# Redesigning an Antibody Interface on a Legionella Ankyrin Repeat Protein

The target is an ankyrin repeat protein from Legionella, possibly one domain of it, and the binder is an antibody Fv.

Target sequence: MYTRARFGKELKERVSFQEDIRKIAAWAHEVYIEGSPDQDVEFLRILLILNKMEDGPEFSICFKRLNEIADDLIAGKRNINMDY

Starting binder, heavy-chain then light-chain: VH: QVQLLESGGKLVKPGGSLRLSCAASGFTSSNGNMIWIRQAPGKGLEWISYIFSRSGTIIYADSLMGRFTISRDNAKNSLYLQMNSLRTEDTAVYYCARTDYEKSDSDDDYKKIRHWGQGTLVTVSS VL: DIVMTQSPLSLPVTPGEPASISCRSSQSPVEDDVVAVLEWYLQKPGQSPQLLIYLDTKRASGVPDRFSGSGSGTDFTLKISRVEAEDAGVYYCMQIIAGTLTFGGGTKVEIK

In silico complex, binder last:
């Protein structure tokens, strides 16, 4: 299973490599299916929001904002701002 | 025991082709990203390609795009590097490397490019 | 297009003394939506490289606390507070930026 920190670290790499947003969204969905340690509901909600990026450009999140989300996940921040 | 083993390096003439293999064993997860890196004799490290395990996304160094192709055989837990139109400047030790997702590591200790093979030598010379 | 420039190229150090290695990223595209991460590696003689620092400043597991990474933007530094004999080897910075992974040219640390 992915923790917040492990997901955030890999997200920064994928963003730095400029991986296709649809591929990042699909990865977030795979992580969601695996579940989270300790039933981390906020983390699971974030994963679903990231998965929505595959649904169209209106749901796309830019790389800089994805990196900020990744930093917040790594830091263990709660109530992460998903508005972009 | 976690191990990466490169093979297939040999002497090849300019313009030739060669396929390198990287066999992975002892890993408990298929989540590791795989990387090819080379080091010419007496020179520094040079990145060749990166493959994300889950998405299958492959990213190549711009200078090598079109001549080198990476592929993966999940059933054999192996990574391949096909090298075409070889040049003398492609002479190098070729390493495969893997990122690791270890359940025993702390969440803050997820390591980037943790496992390296010992390398296989490719010599391109007339 | 991206070049990572390390200095110095060679660094002779007396055991117990500090060492400092710098790494500078070339003119990267600053416009638009670009993100980067930086790592430091040590390649000891006859060995494969090993990770020292990731995500710019974080020490990898098992790396002594005498190693520290700092910097941001285009300028990064690896410091060794007290060099030991086993620290000899070639140090590389590595950056992932704008779809590219680039190693620095290396800094050879020699124990006098």
């Amino acid at each position: 299973m992915y923790t917040r920190a492990r997901f955030g670290k890999e997200l920064k790499e994928r963003v730095s490599f400029q991986e296709d947003i649809r591929k990042i969204a699909a990865w977030a969905h795979e992580v969601y299916i695996e579940g989270s340690p300790d039933q981390d509901v906020e983390f699971l909600r974030i994963l679903l929001i990231l998965n929505k990026m595959e649904d169209g450009p209106e749901f796309s999140i830019c790389f800089k904002r994805l990196n900020e989300i990744a930093d917040d996940l790594i830091a263990g921040k709660r109530n992460i701002n998903m508005d972009y | 025991q976690v191990q990466l083993l490169e093979s297939g390096g040999k002497l090849v003439k300019p313009g030739g082709s060669l396929r390198l293999s990287c066999a992975a064993s002892g890993f408990t997860s298929s989540n590791g990203n795989m990387i090819w890196i080379r080091q010419a004799p007496g020179k520094g490290l040079e990145w060749i390609s990166y493959i994300f395990s889950r998405s299958g996304t492959i990213i190549y160094a711009d200078s090598l795009m079109g001549r080198f192709t990476i592929s993966r055989d999940n059933a054999k837990n192996s990574l391949y590097l096909q090298m075409n139109s070889l040049r003398t400047e492609d002479t190098a030790v070729y390493y495969c490397a893997r990122t690791d997702y270890e359940k025993s590591d702390s969440d803050d200790d997820y390591k980037k490019i943790r496992h390296w093979g010992q390398g296989t030598l490719v010599t391109v010379s007339s | 297009d991206i070049v990572m420039t390390q200095s110095p190229l060679s660094l002779p150090v007396t055991p117990g003394e500090p060492a400092s290695i710098s790494c500078r990223s070339s003119q990267s595209p600053v416009e638009d939506d670009v993100v980067a991460v930086l790592e430091w590696y040590l390649q000891k003689p006859g060995q494969s490289p090993q990770l020292l620092i990731y995500l710019d400043t974080k020490r990898a597991s098992g790396v002594p606390d005498r190693f520290s990474g700092s910097g941001s933007g285009t300028d990064f530094t690896l410091k060794i507070s007290r060099v030991e004999a086993e620290d000899a080897g070639v140090y590389y910075c590595m950056q992932i930026i704008a779809g590219t992974l680039t190693f620095g040219g290396g800094t050879k640390v020699e124990i006098k």

The structures and binding effects below are all computed: plausible, but predictions rather than measurements. Numbering runs sequentially along each chain shown.

## CDR-H2, CDR-H3 and the light-chain loops

What happens when heavy-chain CDR-H2 takes S55T while light-chain CDR-L1 takes D33L and V35L?

Prediction: the three changes together are expected to hurt badly, so the working design stays as it was. In it, heavy-chain Ser55 hydrogen-bonds to target Glu19 and, through its backbone, to Lys23. Light-chain Asp33 bonds to the backbone of Phe63 and Lys64, and Val35 packs against Val15, Phe63, Lys64 and Asn67. The model finds no reliable placement for the variant. Leu33 cannot replace Asp33's hydrogen bonds, a possible cause, but this round cannot separate the three changes.

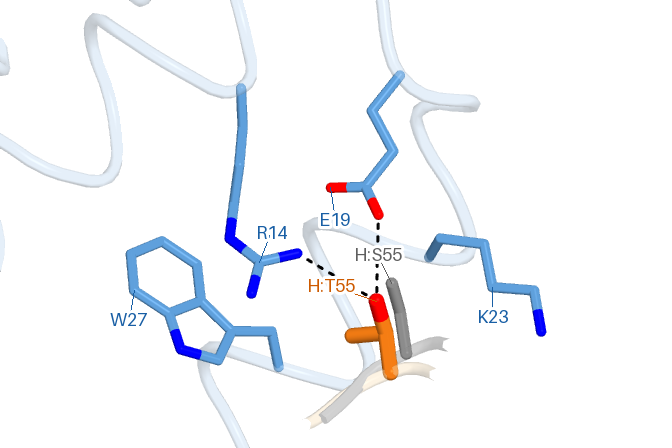
Heavy-chain S55T near target Arg14, Glu19, Lys23 and Trp27, with the old side chain in gray, the new one in orange and the target's residues in blue. Each close-up shows one of several predicted models, with close polar atoms joined by dashes; some don't hold up in repeat predictions, and the text doesn't count them.

What if CDR-H3 takes Y101R and D107L, and light-chain CDR-L3 takes I97V?

Prediction: the combination is predicted to destabilize the complex strongly, and none of it is kept. Heavy-chain Tyr101 packs on target Arg6, Asp107 has no steady contact, and light-chain Ile97 only grazes Ser16. After the changes, no dependable binding position emerges. Losing the aromatic ring of Tyr101 may contribute, though the blame cannot be assigned to one change.

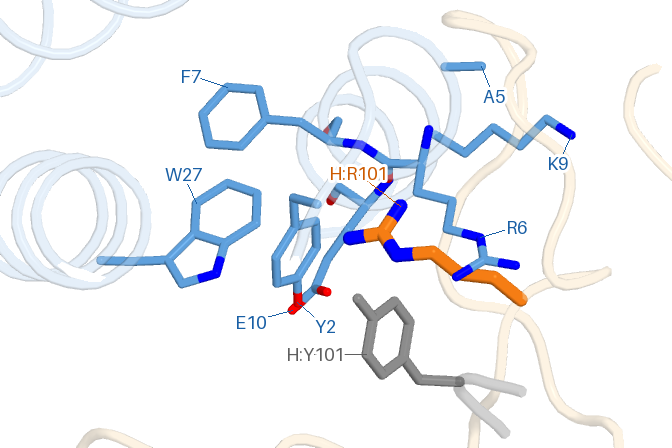
Heavy-chain Y101R, laid onto the earlier design's pose, with target Tyr2, Ala5, Arg6, Phe7, Lys9, Glu10 and Trp27.

How does the heavy-chain respond to R54P in CDR-H2 with D109G and K112N in CDR-H3?

Prediction: the predicted effect is strongly negative, and the working design is unchanged. Arg54 packs on target Trp27 and forms salt bridges with Glu30 and Glu34. Asp109 lies at the edge of Lys9, while Lys112 has no steady contact. The variant's placement is unreliable. Proline carries no charge to pair with the two glutamates, which probably matters, but the other two changes may share in the loss.

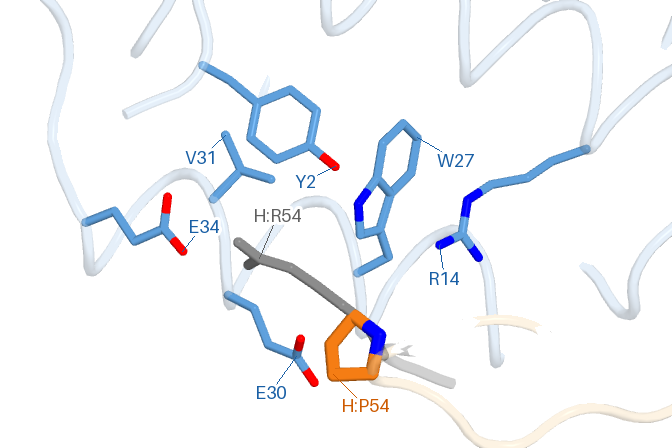
Heavy-chain R54P, laid onto the earlier design's pose, with target Tyr2, Arg14, Trp27, Glu30, Val31 and Glu34.

## CDR-L1 on the target's Lys12 and Cys62–Lys64

What does light-chain D33L do on its own?

Prediction: predicted affinity decreases sharply, and Asp33 stays. Its side chain hydrogen-bonds to the backbone of target Phe63 and Lys64 while packing on Cys62 and Phe63. With Leu33, the model no longer places the binder with confidence. The likely reason is that leucine's nonpolar side chain cannot make those hydrogen bonds. This single change is enough to produce a large predicted loss, so it could account for the first round's result, without clearing S55T or V35L.

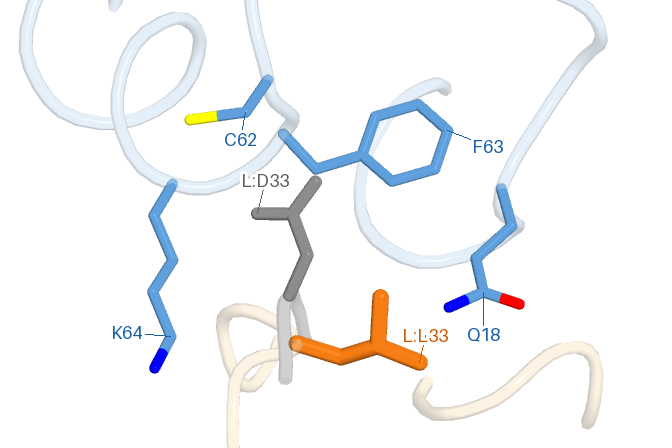
Light-chain D33L, laid onto the earlier design's pose, with target Gln18, Cys62, Phe63 and Lys64.

Can light-chain V37I, a small enlargement in the same loop, make a difference?

Prediction: it is expected to help, plainly though not hugely, and Ile37 joins the working design. Val37 packs on target Lys12; Ile37 keeps that contact and also packs on Glu13. The slightly larger side chain probably covers more of the target surface.

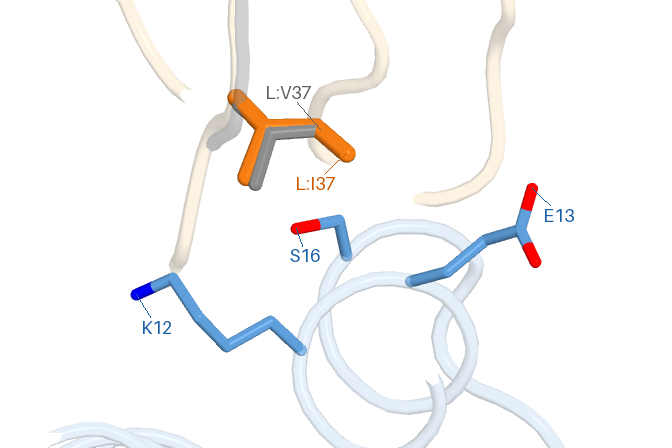
Light-chain V37I beside target Lys12, Glu13 and Ser16.

Would D33M, with a longer and more flexible side chain, suit light-chain position 33?

Prediction: no; it is predicted to destabilize the complex strongly, and Asp33 remains. The original contacts with target Cys62, Phe63 and Lys64 are again at stake, and again the variant has no trustworthy pose. Methionine, like leucine, lacks the charged, hydrogen-bonding group of aspartate, which may explain why the two fare alike.

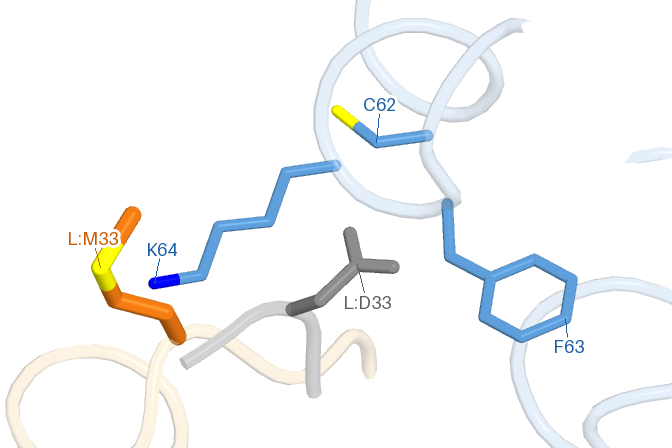
Light-chain D33M, laid onto the earlier design's pose, with target Cys62, Phe63 and Lys64.

## CDR-H2 and its neighbors

What follows from F52E and S55V in CDR-H2, joined by D105S in CDR-H3?

Prediction: together they are expected to hurt greatly, and all three are dropped. Heavy-chain Phe52 packs on target Glu13, Arg14 and Phe17. Ser55 contributes its hydrogen bonds to Glu19 and Lys23, whereas Asp105 has no steady contact. No clear binding position survives. Replacing Phe52's aromatic surface with a charged side chain is a plausible cause, but S55V is not tested separately.

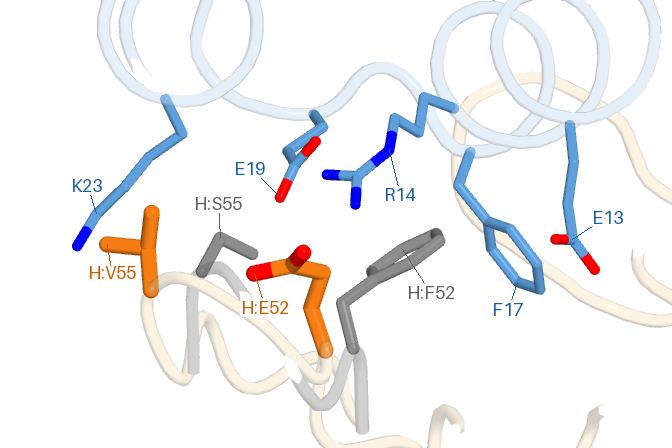
Heavy-chain F52E and S55V, laid onto the earlier design's pose, with target Glu13, Arg14, Phe17, Glu19 and Lys23.

How do heavy-chain Y50F and D109T fare alongside light-chain D33H?

Prediction: the predicted effect is negative and large; the working design does not move. Heavy-chain Tyr50 hydrogen-bonds to target Glu13 and packs on Glu13 and Phe17. Asp109 now forms a salt bridge with Arg6, and light-chain Asp33 holds the Phe63–Lys64 backbone. The altered binder lacks a convincing pose. Loss of the acid at light-chain position 33 may again be important, but the trio leaves each contribution open.

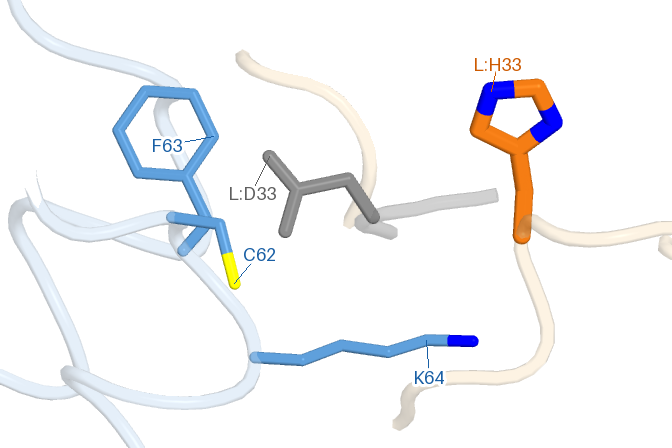
Light-chain D33H, laid onto the earlier design's pose, with target Cys62, Phe63 and Lys64.

What if the heavy-chain combines R54Y with Y101R and D105N?

Prediction: predicted affinity falls a long way, and the changes are not carried forward. This time the binder is modelled in a different pose. Tyr54 packs on target Arg22, Lys23 and Ala26 instead of pairing with Glu30 and Glu34. Arg101 leaves Arg6 for salt bridges with Glu54 and Asp55 and hydrogen bonds to Asn51, while Asn105 skims Glu58 and Phe59. Tyrosine cannot replace Arg54's positive charge, a possible reason for the shift. The new salt bridges evidently do not rescue the prediction.

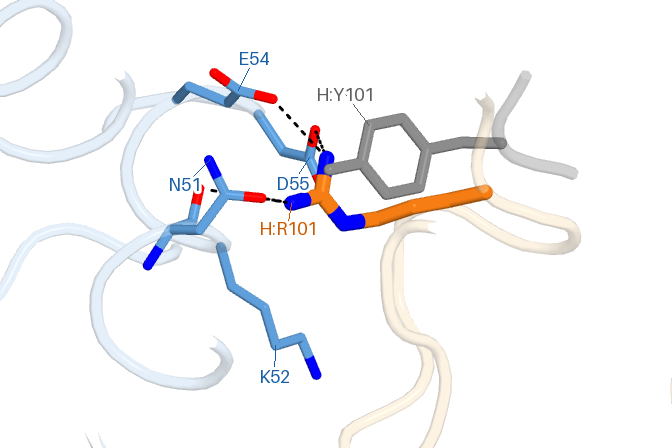
Heavy-chain Y101R in the new pose, with the old binder laid onto it and target Asn51, Lys52, Glu54 and Asp55 drawn.

## Light-chain loops and the Ser16–Phe17 surface

Does light-chain V30L in CDR-L1 change anything by itself?

Prediction: the effect is about neutral, so Val30 stays for now. Val30 has no steady target contact; Leu30 gains a backbone hydrogen bond to target Lys64. That extra contact does not translate into a predicted gain, and the contacts do not show why.

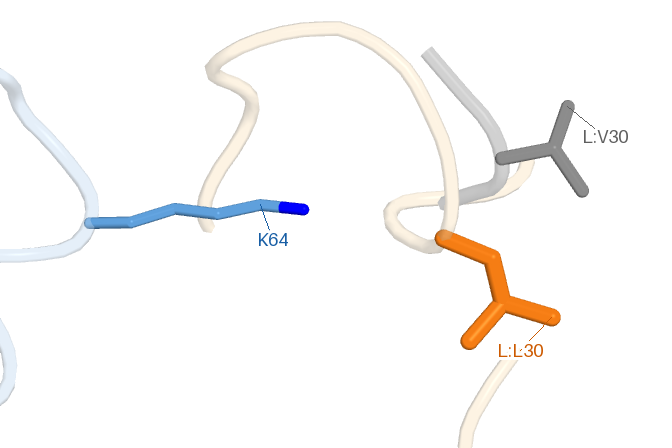
Light-chain V30L beside target Lys64.

What happens with heavy-chain Y50H and I59L plus light-chain G99Y in CDR-L3?

Prediction: this set is predicted to destabilize the complex severely, and it is set aside. Heavy-chain Tyr50 bonds to target Glu13, and both Tyr50 and Ile59 pack on Phe17. Light-chain Gly99 makes a backbone-to-backbone hydrogen bond with Ser16. The variant yields no firm pose. A bulky tyrosine in place of glycine could crowd this close contact, but the heavy-chain changes are equally under suspicion.

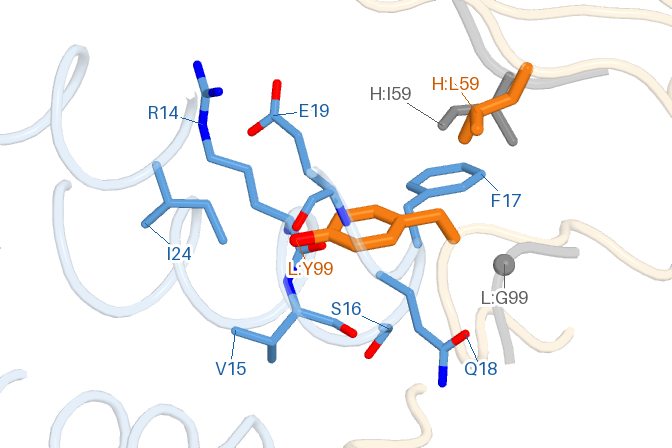
Light-chain G99Y and heavy-chain I59L, laid onto the earlier design's pose, with target Arg14, Val15, Ser16, Phe17, Gln18, Glu19 and Ile24.

How does Y101R fare with different partners, heavy-chain D107K and light-chain I97Q?

Prediction: the set is expected to hurt badly, leaving the working design intact. Heavy-chain Tyr101 packs on target Arg6, Asp107 lightly touches Lys9, and light-chain Ile97 has only slight contact with Ser16. Once more the modelled placement is not dependable. Loss of Tyr101's aromatic ring remains a possible explanation, but positions 107 and 97 change here too.

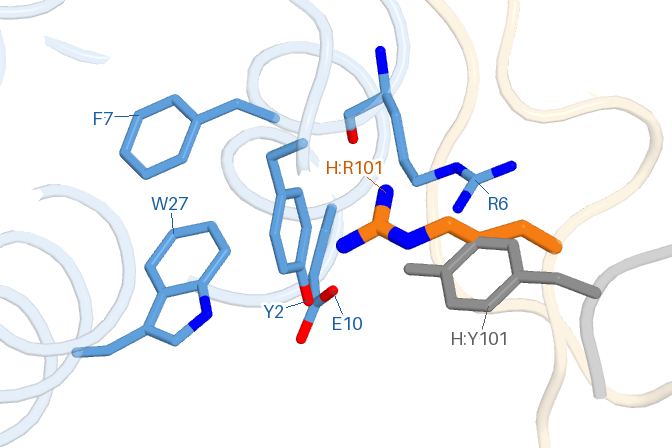
Heavy-chain Y101R, laid onto the earlier design's pose, with target Tyr2, Arg6, Phe7, Glu10 and Trp27.

Does light-chain I96F, alone in CDR-L3, suit the surface?

Prediction: predicted affinity decreases greatly, and Ile96 is retained. It packs on target Ser16 and Phe17. Phenylalanine might seem a natural partner for Phe17, yet the variant has no well-supported pose. Its larger ring may not fit the space isoleucine occupies.

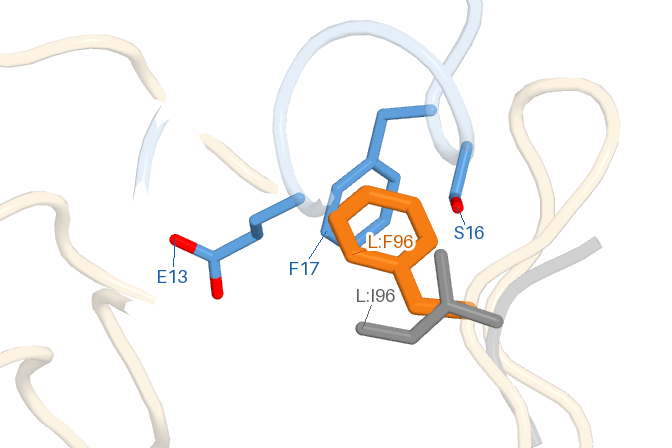
Light-chain I96F, laid onto the earlier design's pose, with target Glu13, Ser16 and Phe17.

## CDR-H3 at Arg6 and Lys9, and CDR-H1

What if CDR-H3 takes Y110L while the light-chain takes V30L in CDR-L1 and T100S in CDR-L3?

Prediction: the trio is predicted to stabilize the complex by a large margin, and all three changes enter the working design. Heavy-chain Tyr110 packs on target Lys9; Leu110 packs on Arg6 and makes a backbone hydrogen bond to Lys9. Elsewhere, heavy-chain Asn31 gains a backbone bond to Arg6, Ser55 bonds to Glu30, and Tyr101 reaches Lys9. Two salt bridges disappear: heavy-chain Asp109 with Arg6, and Lys111 with Glu10. Light-chain Leu30 and Ser100 make only faint contacts. The smaller, nonpolar Leu110 may allow a better fit, but the gain belongs to the set.

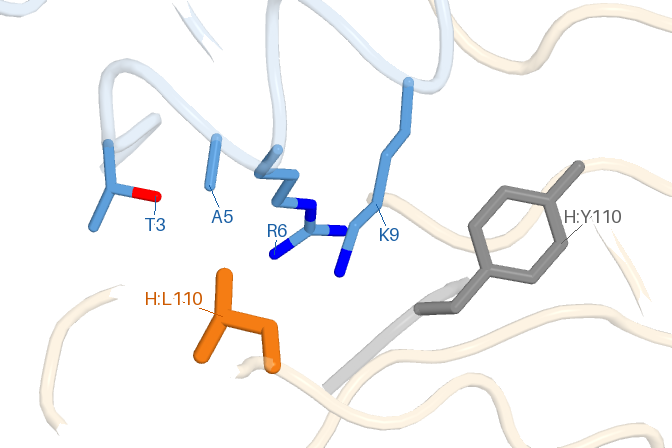
Heavy-chain Y110L in the new pose, with the old binder laid onto it and target Thr3, Ala5, Arg6 and Lys9 drawn.

How does the complex respond to heavy-chain Y101D with light-chain G99S and S100Y?

Prediction: the predicted effect is strongly negative, and the working design is kept. The binder shifts to another pose, where heavy-chain Asp101 and light-chain Tyr100 have no steady contacts. Light-chain Ser99 now bonds to Ile33 and Glu34 of the target rather than Ser16. Losing Tyr101's aromatic packing on Arg6 and Lys9 may contribute, though no change is isolated.

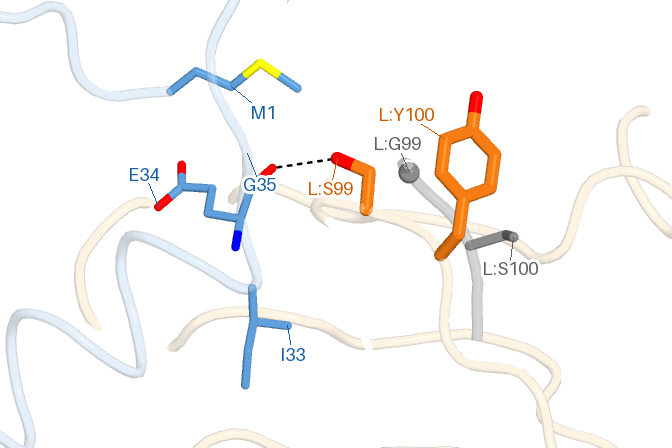
Light-chain G99S and S100Y in the new pose, with the old binder laid onto it and target Met1, Ile33, Glu34 and Gly35 drawn.

What does heavy-chain N33I do in CDR-H1?

Prediction: this single change is expected to hurt severely, so Asn33 stays. Asn33 only brushes target Glu10 and Glu13, but the variant has no secure modelled position. A nonpolar side chain is probably a poor neighbor for two acids.

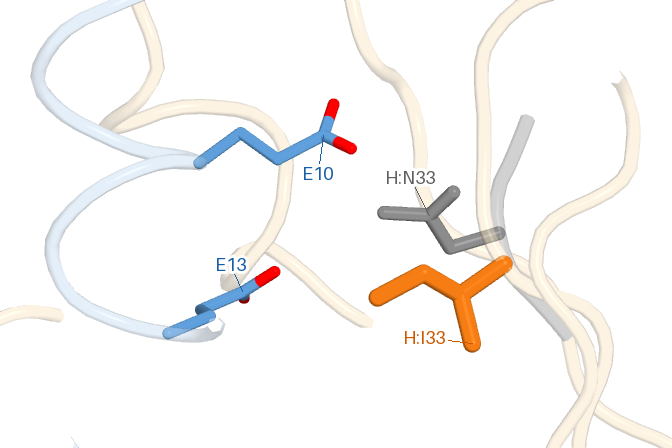
Heavy-chain N33I, laid onto the earlier design's pose, with target Glu10 and Glu13.

## The final design

The best design carries light-chain V37I, V30L and T100S with heavy-chain Y110L. Its predicted affinity is far better than the starting binder's.

Final binder, heavy-chain then light-chain: VH: QVQLLESGGKLVKPGGSLRLSCAASGFTSSNGNMIWIRQAPGKGLEWISYIFSRSGTIIYADSLMGRFTISRDNAKNSLYLQMNSLRTEDTAVYYCARTDYEKSDSDDDLKKIRHWGQGTLVTVSS VL: DIVMTQSPLSLPVTPGEPASISCRSSQSPLEDDVVAILEWYLQKPGQSPQLLIYLDTKRASGVPDRFSGSGSGTDFTLKISRVEAEDAGVYYCMQIIAGSLTFGGGTKVEIK

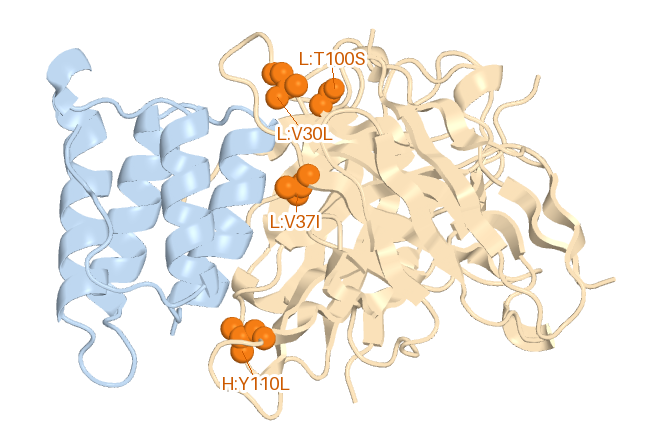
The whole final complex, with the target in pale blue, the binder in pale orange and the side chains that differ from the start as orange spheres.

## What this target wants from a binder

The predictions favor an acid at light-chain position 33, facing the Phe63–Lys64 backbone. This is the best-tested lesson: leucine and methionine each fail alone. They also favor isoleucine at light-chain 37, over Lys12 and Glu13, and at 96, against Ser16 and Phe17, where phenylalanine fails alone. Heavy-chain 33 should stay polar beside Glu10 and Glu13, at least as opposed to isoleucine.

Other advice is more tentative, because changes came together. Keep a positive charge at heavy-chain 54 for the target's acidic helix, aromatic side chains at 50 and 52 around Phe17, and tyrosine at 101 over Arg6 and Lys9. Small, hydrogen-bonding Ser55 and compact light-chain Gly99 also look worth preserving. Leucine at heavy-chain 110 is promising, but its benefit is not separated from that of its partners. Above all, avoid trading a well-placed polar contact for a greasy side chain, or assuming that new salt bridges will compensate for a lost pose.